User: I have a nanobody designed against a DUF2218 domain-containing protein from Alphaproteobacteria. How does it sit?

Target: MPACHVTISTDHASKYLQQLCKHFAHKVDVNYDKEAGFAALPPGPCTLKASATELYIYCQSDKTNALPISRSIVETHLVKFAWRENLTIIWQDCPDLEEQKKEAQHG

Starting design: EVQLVESGGGLVQPGGSLRLSCAASGYTSSSYVMGWYRQAPGKGREFVAAIIRKKGGAYADSVKGRFTISRDNSKNTVYLQMNSLRAEDTAVYYCAAYLFRRPFYQYWGQGTQVTVSS

Backbone model:
Amino acid sequence: MPACHVTISTDHASKYLQQLCKHFAHKVDVNYDKEAGFAALPPGPCTLKASATELYIYCQSDKTNALPISRSIVETHLVKFAWRENLTIIWQDCPDLEEQKKEAQHG
Amino acid sequence: EVQLVESGGGLVQPGGSLRLSCAASGYTSSSYVMGWYRQAPGKGREFVAAIIRKKGGAYADSVKGRFTISRDNSKNTVYLQMNSLRAEDTAVYYCAAYLFRRPFYQYWGQGTQVTVSS
Repeated sequence: MPACHVTISTDHASKYLQQLCKHFAHKVDVNYDKEAGFAALPPGPCTLKASATELYIYCQSDKTNALPISRSIVETHLVKFAWRENLTIIWQDCPDLEEQKKEAQHG
Repeated sequence: EVQLVESGGGLVQPGGSLRLSCAASGYTSSSYVMGWYRQAPGKGREFVAAIIRKKGGAYADSVKGRFTISRDNSKNTVYLQMNSLRAEDTAVYYCAAYLFRRPFYQYWGQGTQVTVSS
């Protein structure tokens, strides 16, 4: 399953995680607390984690060309919530599902 | 080393129920998102359900209202209760664990077969 992820440096990671998840919960299934979140976004599932200094976001899709849509949804809302700072958001693509499975089996 | 072992698959009639289990070993509680995926013959693997810690689950639209994910942290086990099963639910069901590390990892079980047929 194609995936992408981003790690964002911020002291407000938990605040942004909760704001994103609360917003998404209006339209899709979401479960979250102050440290972790999961949203079943239309392009595919999106998983979030917050530490004191970093916000981690991981998006997956089994649909053709859907990951750019997931990134846009997350960025559009995150930039809006983070109006007091200039966040650096640089996504990284993950290997496909078969490469991840191969690494887990072999090390 | 993380290992995920699924069980509870089998043959069931349409409208029936099954309960899948996924026992996790070889990792600490740092893995806080557990989920189920499935792969039907000739199709790609698709998301089914996920749960964070012991909170309620999030579901794919195709299973919402019929499937329930739950978790027993004392046994490091996640469950998928599947009710009102349909032929289109026939698939190999995979357990997955999500680790938020750099780089990110997903850990997979070997799968359990669910067949819904008359």

Model: It lies mainly across the target's strands. Numbering each chain sequentially, binder V33, F47, A50 and A58 gather around target F38, while CDR3 covers target T47, K49, Y56 and Y58. Binder R53, K64 and R102 form salt bridges. All structures and outcomes here are computed predictions, plausible but unverified by experiment.

User: Does R102W/Q106V make it bind the target better?

Model: No, it is predicted to bind worse. Binder R102 pairs with target E54, whereas tryptophan finds no steady partner. V106 rests against target Y58 and L97 but cannot keep glutamine's hydrogen bond to target Q60. Either polar loss could matter. The start remains the working design.

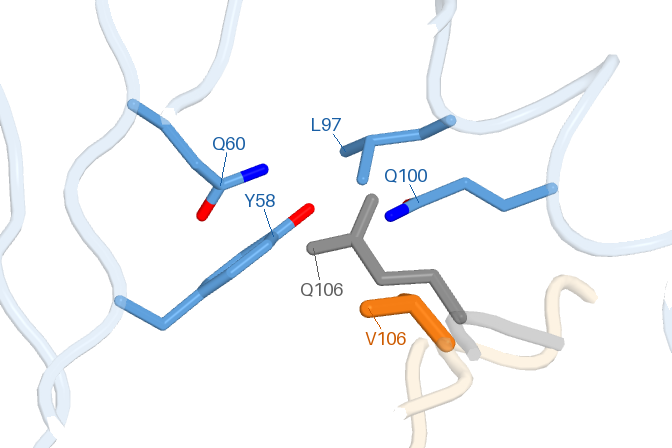
Q106V beside target Y58, Q60 and L97, with the old side chain gray, the new orange and target residues blue. Here and below, any dashes link polar atoms that lie close in one sampled model; the text follows the consensus of the predictions, so the two can differ.

User: Suppose K54S/R101N/F104P were present. Would it become a poorer binder?

Model: No, probably a far better one. In CDR3, F104 leans on target Y56, while proline settles against target H5, Y58 and C94. Its compact ring may fit there while stiffening the loop. Binder N101 only grazes target Y56, and position 54 has no lasting contact either way. Proline is a plausible cause, though this trial doesn't isolate it. All three changes enter the working design.

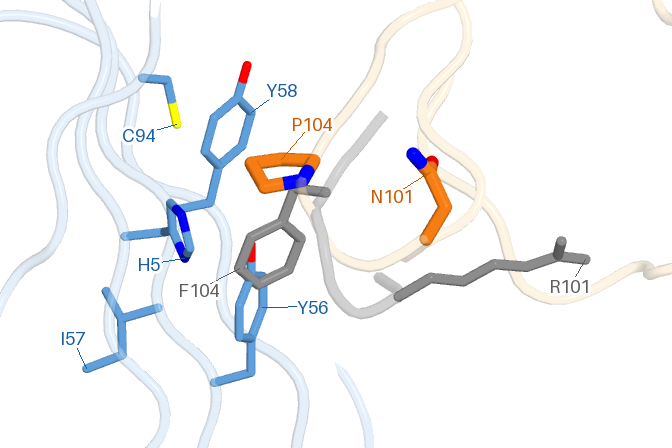
F104P and R101N near target H5, Y56, Y58 and C94.

User: Is I52T/Y105P likely to strengthen binding?

Model: No, it probably weakens it greatly. In CDR2, the smaller, polar threonine hydrogen-bonds to target N31 but gives up isoleucine's packing against target A36 and G37. In CDR3, proline loses tyrosine's contact with target K101. The binder shifts, breaking its bonds to target D29.

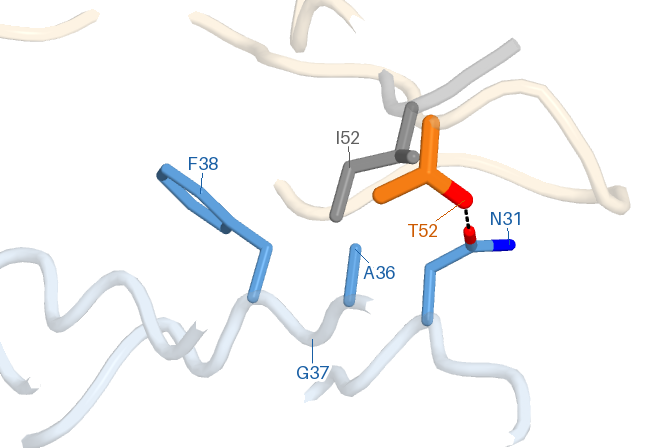
I52T beside target N31, A36, G37 and F38.

User: Should I expect Y32A to boost binding?

Model: Yes, a boost is likely. In the working design, this CDR1 tyrosine has no steady target contact, and neither does alanine. Elsewhere, binder F47 reaches target A40, binder A58 reaches target V30, and binder I52 gains a backbone hydrogen bond to target N31. Removing bulk may help indirectly by letting the binder settle. Y32A is carried forward.

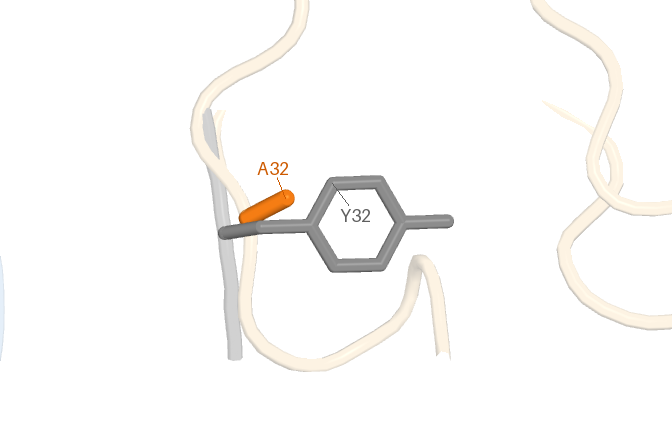
Y32A, with no target residue close enough to draw.

User: After I52Y/R53H/F100Y, how well does it bind?

Model: Probably far less well than before. The bulkier Y52 contacts target N31, Y32, D33 and A36, leaving target G37 and F38. H53, usually neutral, offers a hydrogen bond to target D33 in place of arginine's salt bridges to target D33 and E35. In CDR3, F100 nestles against target A36, T47 and K49, but tyrosine merely brushes target K49 and Y56, perhaps because its hydroxyl fits poorly. The pose also moves.

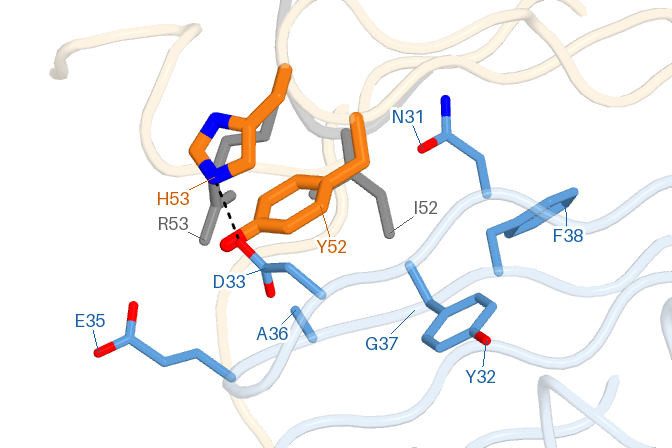
I52Y and R53H near target N31, D33, E35 and F38.

User: Does K55S/P104I make it bind better?

Model: No, predicted binding is much worse. CDR2 position 55 keeps its backbone hydrogen bond to target N31. I104 keeps target Y58 but trades target H5 for Y56, the partner of the original phenylalanine. That suggests a hydrophobic side chain alone cannot replace proline's shape.

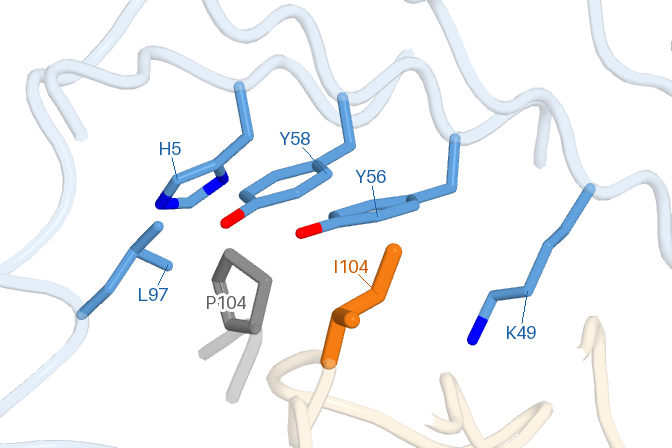
P104I beside target H5, Y56 and Y58.

User: Suppose F100Y/P104S/Y107M were present. Would it become a poorer binder?

Model: Yes, a much poorer one is expected. Y100 again loses phenylalanine's packing, only skimming target K49. The small, polar S104 leaves target H5 and Y58 and hardly reaches target Y56. Binder position 107 has no steady partner before or after. The pose shifts, plausibly because CDR3 loses its grip.

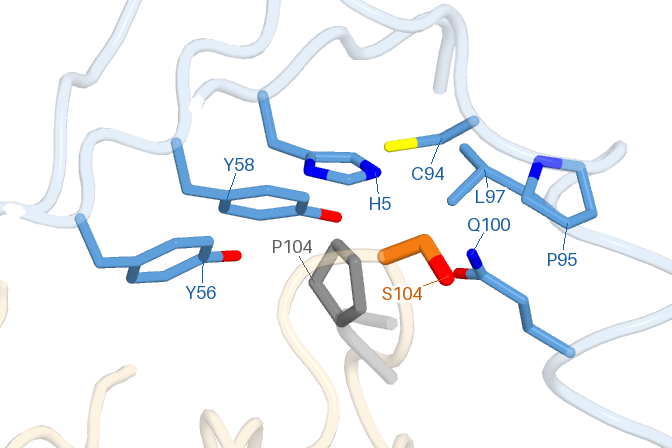
P104S near target H5, Y56, Y58 and C94.

User: Is Y59K likely to strengthen binding?

Model: No, it probably weakens it. This CDR2 position hydrogen-bonds to target D29 through its backbone with either side chain, but binder K64 stops packing against that aspartate. The aromatic ring may support the local structure in a way that flexible lysine cannot.

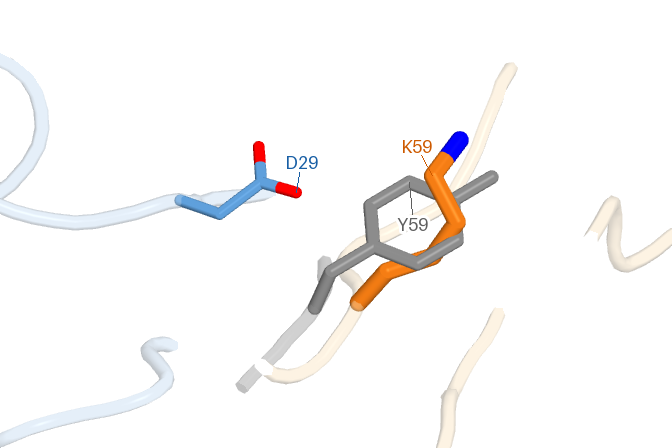
Y59K beside target D29.

User: Should I expect Y107N to boost binding?

Model: No, expect a decline. Neither residue at this CDR3 position holds a target contact, so there is no direct explanation. Other contacts rearrange: binder V33 moves from target F38 to T47, and binder F47 leaves target A40.

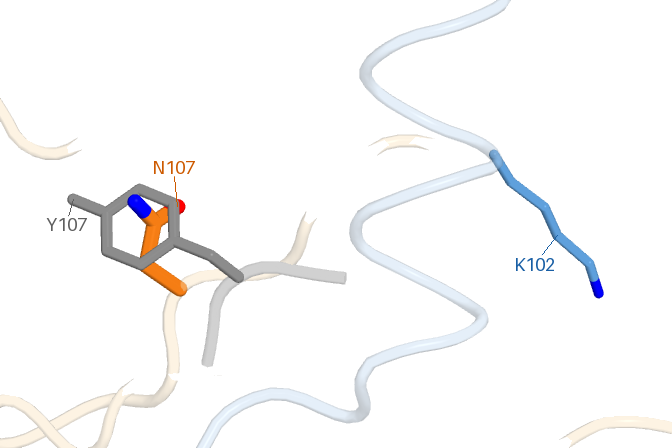
Y107N with target K102.

User: After G57L/R102L/Y105Q, how well does it bind?

Model: Probably far less well, and the predicted pose is too uncertain to assign new contacts. Beforehand, binder G57 grazes target V30 and N31, binder R102 engages target T7, E54 and Y56, and binder Y105 rests on target K102. Leucine cannot replace arginine's salt bridge and may crowd position 57, but the cause is unresolved.

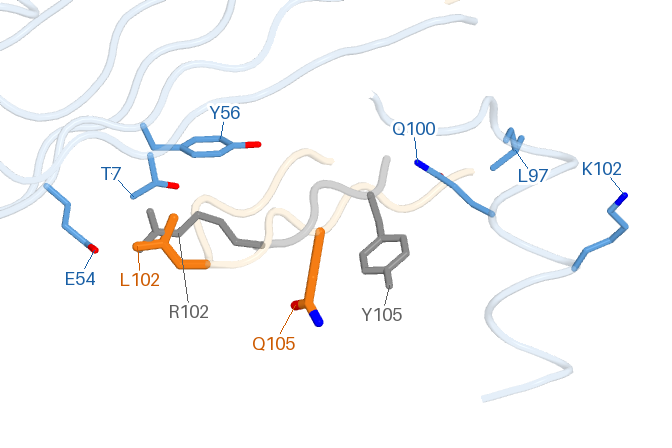
R102L and Y105Q with target T7, E54, Y56 and K102.

User: Does I52T/Y105G/Y107R make it bind better?

Model: No, it is predicted to bind worse. T52 adds a hydrogen bond to target N31 but leaves target F38. G105 loses tyrosine's packing against target K102 and just brushes target Y58, while R107 finds no steady partner. The binder shifts, and its R53 separates from target D33. The added polar bonding apparently cannot offset these losses.

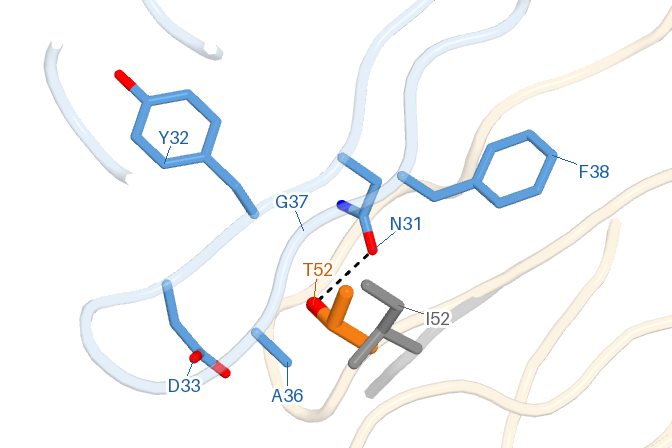
I52T among target N31, Y32, A36, G37 and F38.

User: Should I expect A58G/Y59F to boost binding?

Model: Yes, a boost is likely. In CDR2, A58 sits against target D29, V30 and F38, whereas glycine lightly touches target D29, F38 and A40. F59 retains the ring and the backbone bond to target D29. Binder framework residues E46 and F47 now reach target D62, the latter through a backbone hydrogen bond. Trimming the side chains may allow this seating, though their separate effects are unknown. Both changes join the working design.

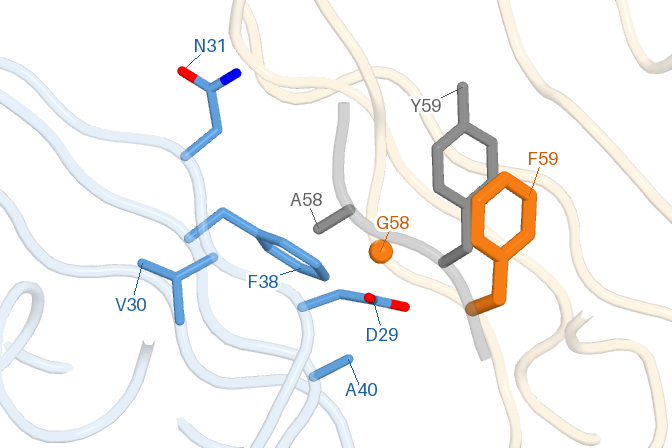
A58G and Y59F near target D29, V30, F38 and A40.

User: Is Y98D/N101R likely to strengthen binding?

Model: No, it probably weakens it sharply. In CDR3, Y98 lies against target T47 and Y58, while aspartate offers only a hydrogen bond to that threonine. Binder position 101 skims target Y56 either way. Replacing aromatic packing with a short, charged side chain seems the likelier cost.

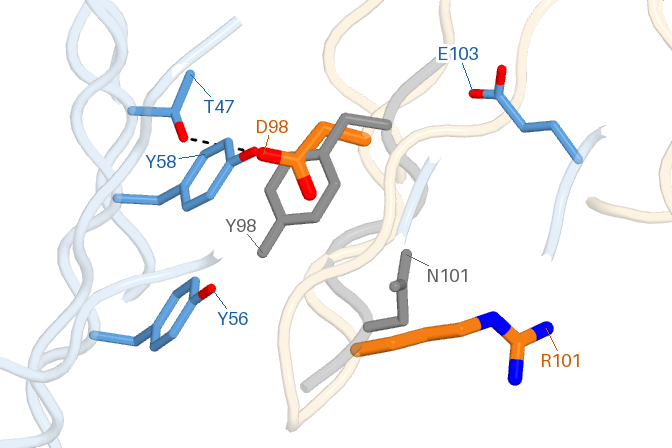
Y98D and N101R beside target T47, Y56 and Y58.

User: Should I expect Y105P alone to boost binding?

Model: No, expect a steep decline. Binder Y105 now rests on target Q100, and proline loses that contact. Other binder contacts with target F38, Y56 and D62 go too, suggesting that proline's constrained backbone distorts CDR3 here.

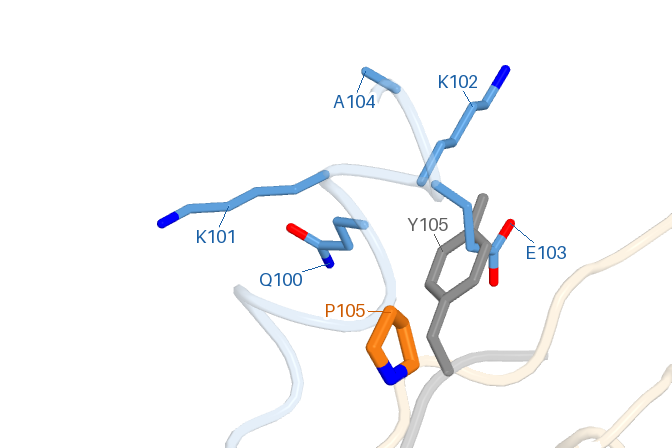
Y105P near target Q100, K101 and K102.

User: After G56R/F59L/P104G, how well does it bind?

Model: Probably much less well than before. In CDR2, R56 gains a salt bridge to target D29, but L59 loses the backbone bond to it. G104 keeps only a faint touch on target H5, Y58 and C94, and loses proline's backbone hydrogen bond to target Q100. Lost packing and a looser loop may outweigh the new charge pair.

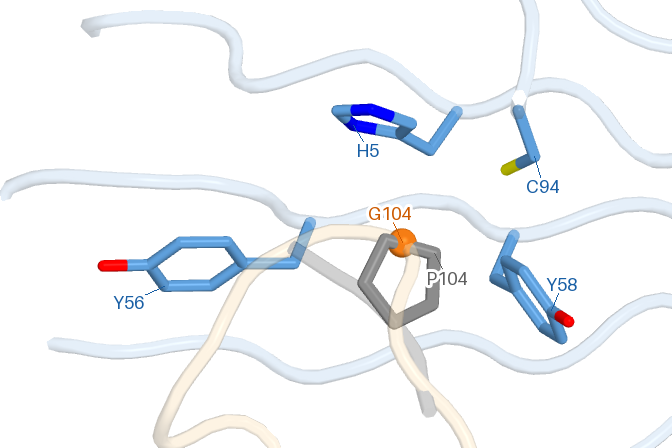
P104G beside target H5, Y58 and C94.

User: Does G57D make it bind better?

Model: No, modelled binding is far worse. Binder G57 lightly touches target D29. Aspartate gains a backbone hydrogen bond to target N31, but the pose moves and binder V33 leaves target F38. There may be little room for a side chain here, especially a negative one near target D29.

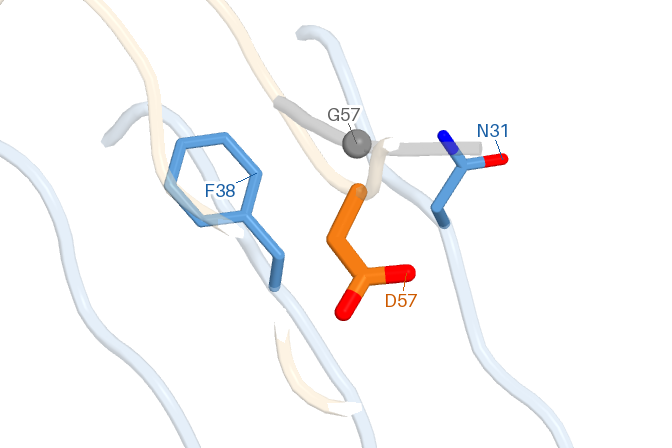
G57D near target N31 and F38, with the old binder laid onto the new pose.

User: Suppose P103R/Y105L were present. Would it become a poorer binder?

Model: Yes, probably a far poorer one. Binder P103 grazes target H5 and Y56, and arginine grazes only the histidine. L105 swaps tyrosine's contact with target Q100 for target H5 and Y58. The binder shifts and loses contacts with target D62, possibly because CDR3 changes shape.

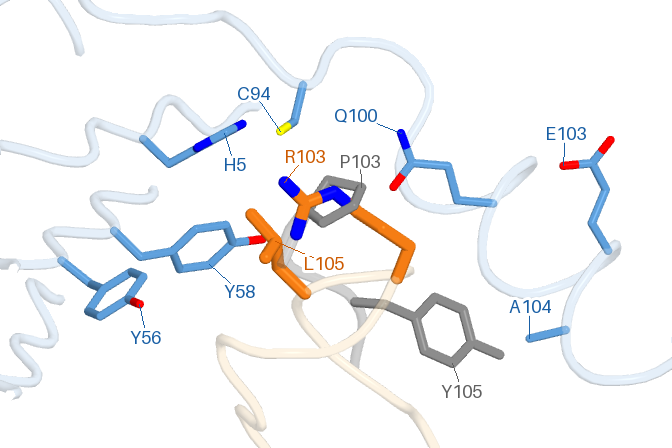
P103R and Y105L near target H5, Y56, Y58 and Q100.

User: Which design comes out best?

Model: The working design with Y32A/K54S/A58G/Y59F/R101N/F104P. It has a confidently modelled interface and is predicted to bind far better than the start.

Final design: EVQLVESGGGLVQPGGSLRLSCAASGYTSSSAVMGWYRQAPGKGREFVAAIIRSKGGGFADSVKGRFTISRDNSKNTVYLQMNSLRAEDTAVYYCAAYLFNRPPYQYWGQGTQVTVSS

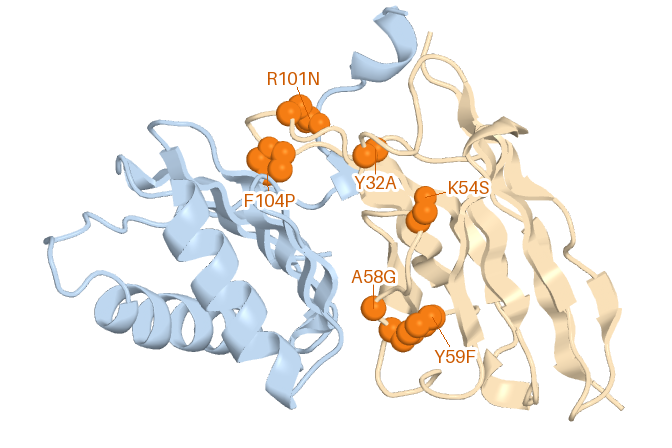
The final complex, with the target pale blue, the binder pale orange and side chains that differ from the start as orange spheres.

User: What does this target want from a binder?

Model: The predictions favor hydrophobic cover for its strands: binder V33, F47, A50 and I52 around target F38, and aromatic binder Y98 and F100 across target A36, T47, K49 and Y58. They also favor a rigid P104 against target H5, Y58 and C94, followed by tyrosine at binder position 105. Positive binder R53, K64 and R102 pair with target D33, D29 and E54, respectively, and binder Y37 and Q106 hydrogen-bond to target Q60.

Small residues appear to suit binder positions 32, 57 and 58, and aromatic rings 59 and 107. Single changes argue against G57D, Y59K, Y105P and Y107N. Replacing binder I52, Y98, F100, R102 or P104 also looks risky, though that evidence comes from combined changes. Overall, the predictions favor keeping close packing over trading it for an extra polar bond.